Fitting a minibinder to the strands of a DUF6941 protein

A strand offers much the same backbone hydrogen bonds whatever its sequence, so how does a binder recognize one in particular? Our target, a DUF6941 family protein from Leuconostoc, poses this problem at a site of strands, loops and a short helix, where oily side chains lie among polar ones.

Here is the target: METQIVLSDHIESMPVSPGVSANKLINPTLAFAVPATPNNLSFSVTVLTKGMSFEGNPFVSFKVLDSENNIINQIEAPLPAEQVKANINPLGTFNFNLDFRNVLFRHAGDYFISFELNGNEVNRQKFEIIVNSEI

And here is the starting binder, of 73 residues: MIEIINIEAEEEEDDDGRTVTFRITVRFGGEEVPIKVRQPRPADDDSQAQAEVLLEALDGGSFNIKLDNSLKN

In silico complex, binder last:
């Protein structure tokens, strides 16, 4: 299975044809600025996958971690098997689009998005929170 | 259609503050989906924690999750 994790300010959905939508990633980035810490930040994460197995009802976890591996925010769930099977495509791709709203960041510095499948980390992406008092 | 059936919250306190775990059960189509959300809270924050979740499965192999960690005063 191949994966990529992309952070952005926001995800917008756009119809491409009848019954088919595409997602626009607004300002893809590896860093976010806040005027001071602690602060709450809303942002989006897109997890691209190719070759994901849907055997045995996959269980997914998405974590925001600080540099000491502490959990800043986590959401995890089993995939709803019947609804997911109805949406499998012939390209073998399956994407997760996450809107994280009001996540508390106590410090500037390095953070990670972690994607786990069935209890195992598949990938992580480093990003940075930067203090910019001029904003 | 997505419908929230149940929300339970549990708090643990440590030296750095509180951690709130929400267990949210949503009905998604004909299935119940148990969702777990974990968020740390500042030690001096007495406001009641709140989490809202919206799930959506899209044709073409996408699954959308909106997680709102909003606080209510």
């Amino acid at each position: 299975m191949e994966t990529q994790i992309v952070l952005s300010d926001h995800i917008e959905s756009m119809p491409v044809s009848p019954g088919v939508s595409a997602n626009k990633l607004i300002n893809p980035t590896l860093a976010f600025a806040v005027p001071a810490t602690p602060n709450n930040l809303s942002f989006s994460v897109t997890v691209l996958t190719k070759g994901m197995s849907f055997e045995g009802n996959p269980f997914v976890s998405f974590k925001v971690l600080d540099s000491e591996n502490n959990i800043i925010n986590q959401i995890e769930a089993p995939l709803p098997a019947e609804q997911v099977k109805a949406n499998i495509n012939p390209l073998g791709t399956f994407n997760f689009n996450l809107d994280f709203r009001n996540v508390l960041f106590r410090h500037a510095g390095d953070y990670f998005i972690s994607f786990e499948l069935n209890g195992n980390e598949v990938n992580r992406q480093k990003f940075e929170i930067i203090v910019n008092s001029e904003i | 259609m997505i419908e929230i059936i149940n929300i339970e919250a549990e708090e643990e306190e440590d030296d750095d503050g509180r951690t709130v775990t929400f267990r949210i059960t949503v009905r998604f189509g004909g299935e119940e989906v148990p969702i777990k959300v974990r968020q740390p809270r500042p030690a001096d924050d007495d406001s009641q924690a709140q989490a809202e979740v919206l799930l959506e499965a899209l044709d073409g192999g996408s699954f959308n999750i909106k997680l709102d960690n909003s606080l209510k005063n």

All the structures and binding effects here are computed predictions, not laboratory measurements. Each round alters the incumbent, the best binder so far.

We begin with G61→Y in the binder's fifth strand, where glycine pairs its backbone with target N87 and N95. The variant ranks far lower, and no reliable placement on the target emerges. Probably such closely paired backbones leave no room for a ring.

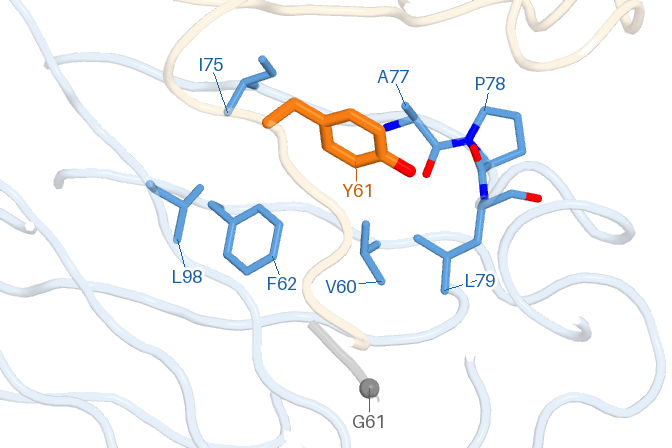
G61→Y is laid onto the earlier pose near target F62, A77 and L79, with the old residue gray, the new orange and the target blue. Only one of the repeated predictions is pictured each time, with dashes for its possible hydrogen bonds; some don't hold up in repeat predictions, and the text doesn't count them.

Next come A57→I and L58→Q in the fourth strand. Both original residues graze target N87, and the alanine also grazes Q83. Together the replacements are predicted to be deleterious. Isoleucine presses against target Q83, V84 and N87, and glutamine hydrogen-bonds to N23, but the binder's third strand loses contacts. The binder may be shifting, though we cannot say which replacement is responsible.

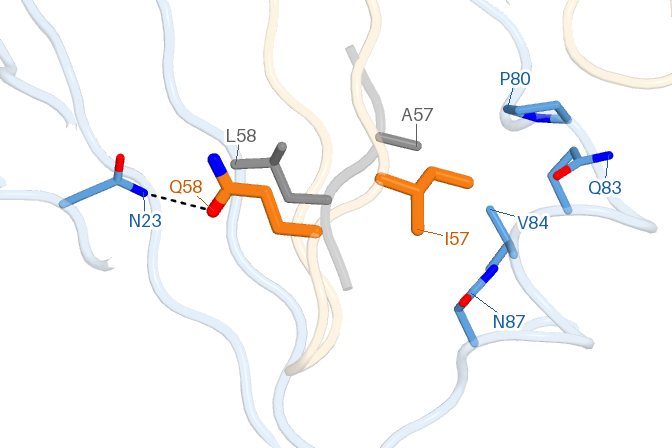
A57→I and L58→Q appear beside target N23, Q83, V84 and N87.

N64→Q lengthens a fifth-strand side chain that hydrogen-bonds to target N97. The predicted effect is strongly deleterious, and the binder's position becomes uncertain. Since the amide remains, its longer reach may suit this spot poorly.

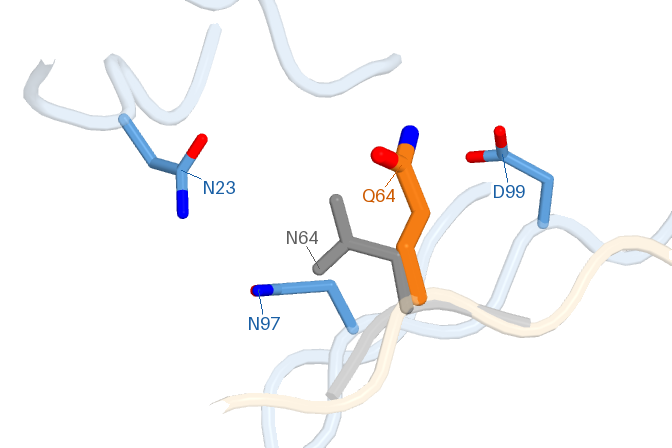
N64→Q is shown with target N23, N97 and D99.

I2→S changes a loop residue near the binder's amino terminus that has no lasting contact with the target. This design ranks higher and becomes the incumbent. Serine makes no lasting contact either, so the interface does not explain the gain.

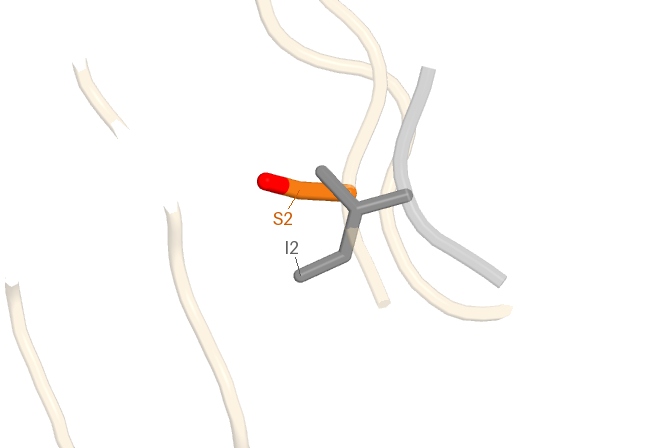
I2→S is shown with no target residue near enough to draw.

E31→D shortens a third-strand acid that rests against target P80 and E82 and hydrogen-bonds to the backbone of A81 and E82. The replacement is predicted to be neutral and is not kept. Aspartate preserves these contacts, though close to the like charge of target E82. Either acid can apparently cap the start of that helix.

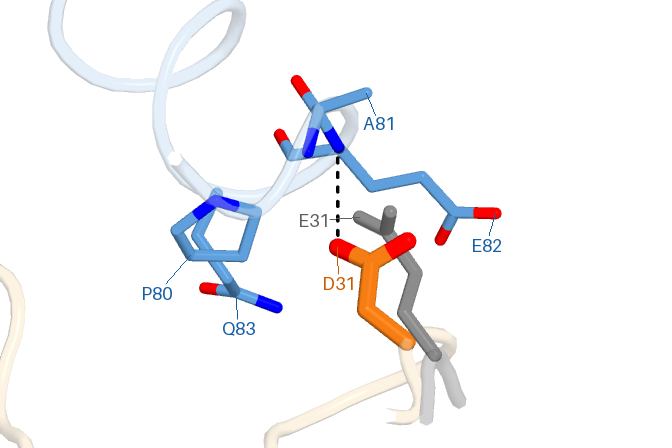
E31→D sits by target P80, A81 and E82.

F28→A removes a second-strand ring that lies against target P80 and Q83. The result ranks far lower. Alanine only brushes target Q83, suggesting that the ring supplies packing a methyl group cannot.

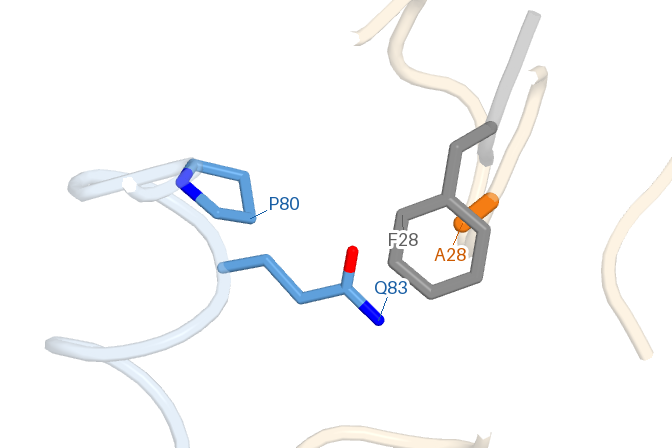
F28→A faces target P80 and Q83.

Now we combine R38→T and I65→Q. The third-strand arginine bonds through its backbone to target N73 and Q74 and leans on Q74; the fifth-strand isoleucine nestles against target F62 and L98 while pairing with N97 and D99. The combination is predicted to be strongly deleterious, with no dependable pose. An amide in an oily patch is a plausible cause, but this round does not isolate it.

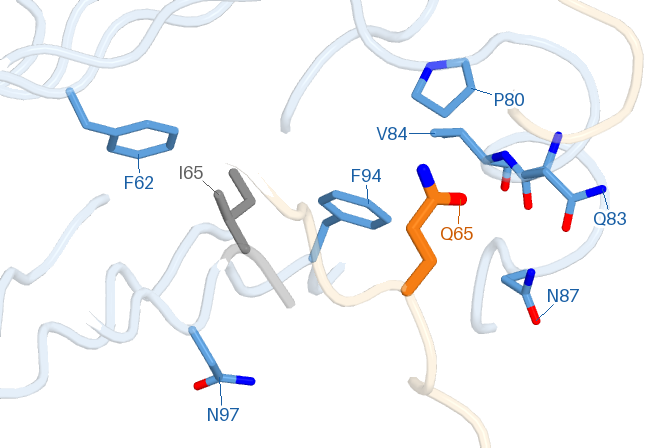
I65→Q is laid onto the earlier pose, with target F62, F94 and N97.

I65→Q returns alongside E31→V, altering both the isoleucine against target F62 and L98 and the acid capping A81 and E82. This pair ranks far below the incumbent. The binder sits differently, with valine against target P80 and Q83 and glutamine lacking a stable partner. Losing the cap, the oily contact or both could account for it.

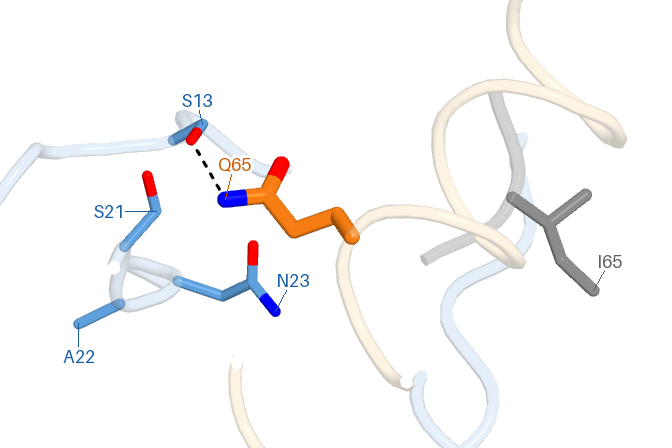
I65→Q appears near target S13, S21 and N23, with the old binder laid onto the new pose.

A43→D changes a loop alanine with no regular target contact, while A57→H changes the one grazing target N87. The ranking is essentially unchanged, and the incumbent stays. Aspartate just reaches target R106 and histidine holds no contact, so neither seems to contribute much.

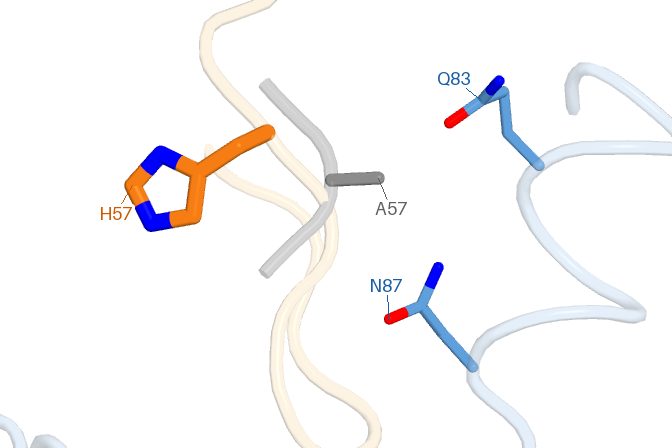
A57→H is drawn with target Q83 and N87.

In the third strand we try K36→H with V37→F. Lysine lies along target E76 and pairs with its backbone, while valine touches target I75. The design ranks much lower. Histidine keeps only the backbone pairing, phenylalanine still meets target I75, and binder R38 loses its bond to target N73. Lost lysine packing or crowding by the ring might unsettle the strand.

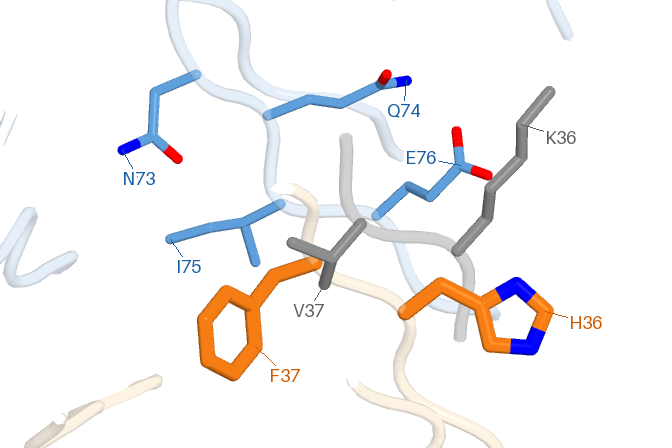
K36→H and V37→F lie alongside target N73, Q74, I75 and E76.

I65→K puts a charge where isoleucine meets target F62 and L98. It is predicted to be strongly deleterious, and no convincing complex forms. This single replacement, in agreement with both glutamine variants, suggests that the patch needs a hydrophobic partner.

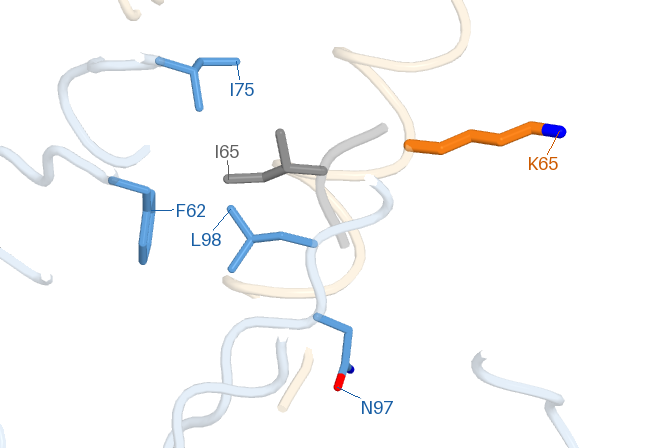
I65→K is laid onto the earlier pose beside target F62, I75 and L98.

A57→Y enlarges the alanine that skims target N87. The variant ranks lower. Tyrosine contacts target N87 and F94 and hydrogen-bonds to the N87 backbone, yet contacts elsewhere with target N73, I75 and L104 disappear. Bulk that presses on the target here, as isoleucine and tyrosine do and histidine does not, may nudge the binder out of place.

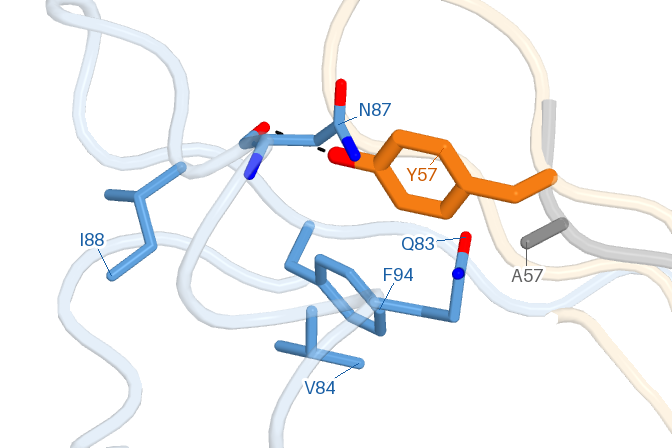
A57→Y is shown among target V84, N87 and F94.

F28→M and E31→P replace the ring against target P80 and Q83 and the acid capping the helix. The prediction is strongly deleterious. Methionine loses touch with the target, and proline meets target Q83 without the capping bonds. Both losses could matter, and their shares are unknown.

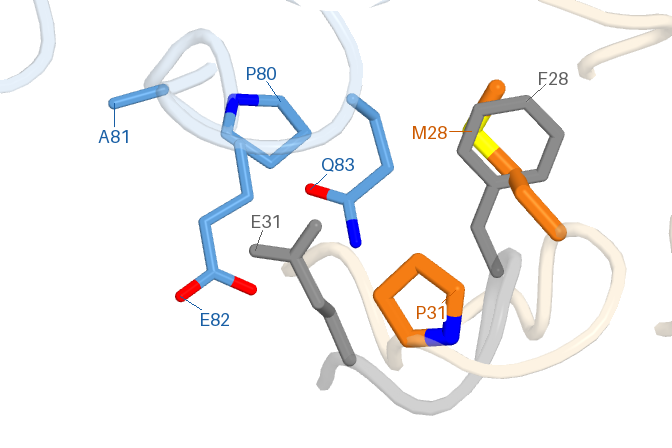
F28→M and E31→P appear with target P80, A81, E82 and Q83.

We turn to Q39→G in the third strand, together with L58→Q. The original glutamine lightly touches target I72 and N73, and the leucine grazes target N87. The pair is predicted to be beneficial and joins I2→S in the incumbent. Binder Q58 hydrogen-bonds to target N23 and, through its backbone, to N87. Glycine keeps the light contacts, while binder P40 moves from target I72 to L104. New hydrogen bonds or a freer backbone may help, but L58→Q also appears in a lower-ranking pair, so neither replacement earns sole credit.

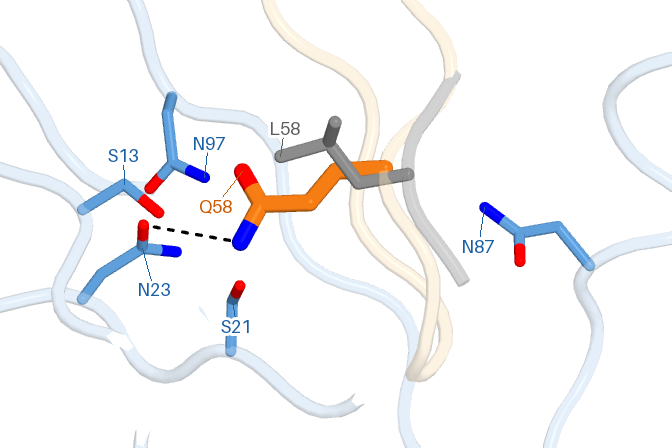
L58→Q is drawn with target N23, N87 and N97.

D68→K reverses the charge of a fifth-strand residue that rests on target R101 and hydrogen-bonds to N102. It ranks far lower. Lysine keeps neither contact, plausibly because the target's arginine repels it.

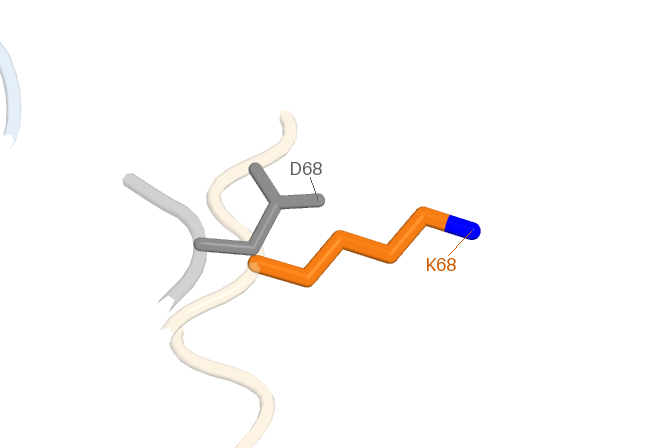
D68→K is shown with the old binder laid onto the new pose and no target residue near enough to draw.

P34→K and N64→L replace a third-strand proline lying against target P78 and the asparagine bonded to target N97. This combination ranks lower. Lysine merely skims target E76, A77 and P78, and leucine touches target N97 without a hydrogen bond. Either loss could be responsible.

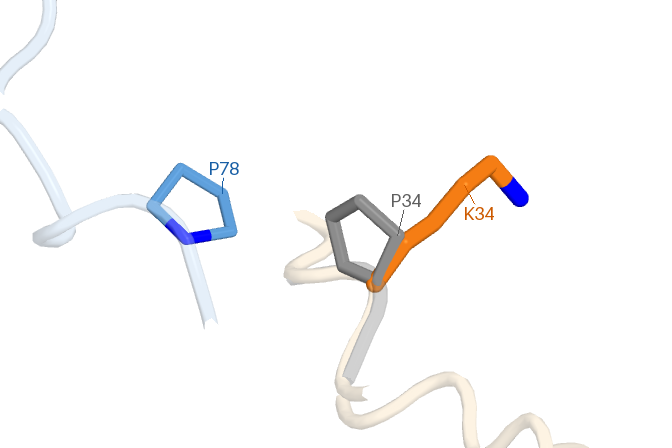
P34→K is seen beside target P78.

P34→I changes only that proline against target P78. The replacement is predicted to be deleterious. Isoleucine, like lysine, makes only glancing contact with target E76, A77 and P78, so proline's compact shape probably matters more than oiliness alone.

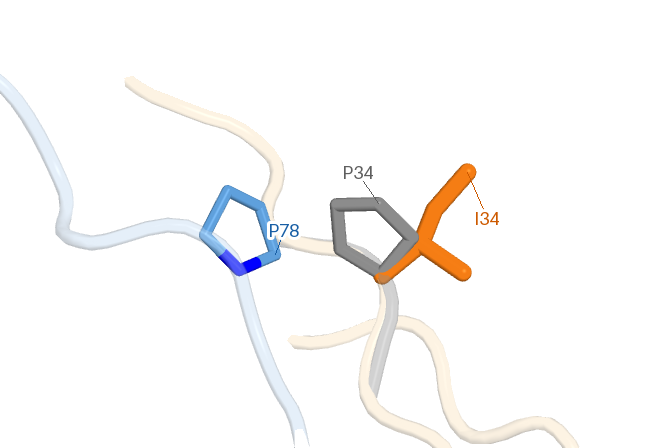
P34→I is seen beside target P78.

The best design therefore carries I2→S, Q39→G and L58→Q. It ranks far higher than the start, and its interface is predicted with confidence.

Its sequence is: MSEIINIEAEEEEDDDGRTVTFRITVRFGGEEVPIKVRGPRPADDDSQAQAEVLLEAQDGGSFNIKLDNSLKN

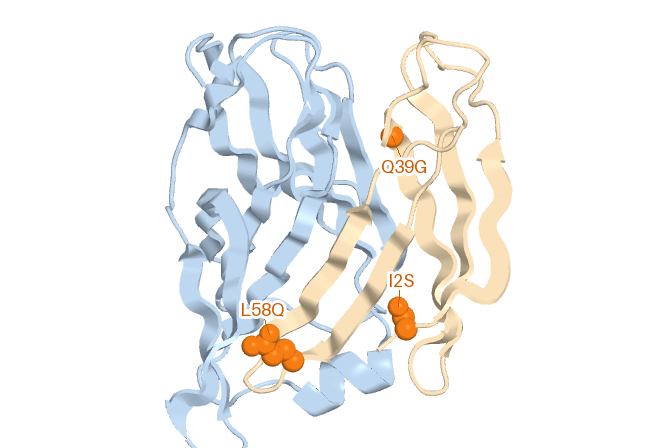
The final complex shows the target in pale blue and the binder in pale orange, with changed side chains as orange spheres.

What does this target want? The predictions favor two binder strands pairing with its backbone, one along target Q74 to E76 and the other along N95 to R101. Hydrophobic binder residues fill the space beside them: I65 is the best tested, while I35, F63 and L67 are supported only by their modelled contacts. At the target's helix, the favored binder has a ring at 28 and a capping acid at 31. It also keeps proline at 34, glycine at 61, asparagine at 64 and aspartate at 68, and pairs glycine at 39 with glutamine at 58.

The predictions disfavor a polar or charged side chain at binder position 65, a positive charge at 68, a ring at 61, and histidine and phenylalanine together at 36 and 37. They also disfavor bulk that pushes into the target from 57, where contacts gained locally come with losses elsewhere.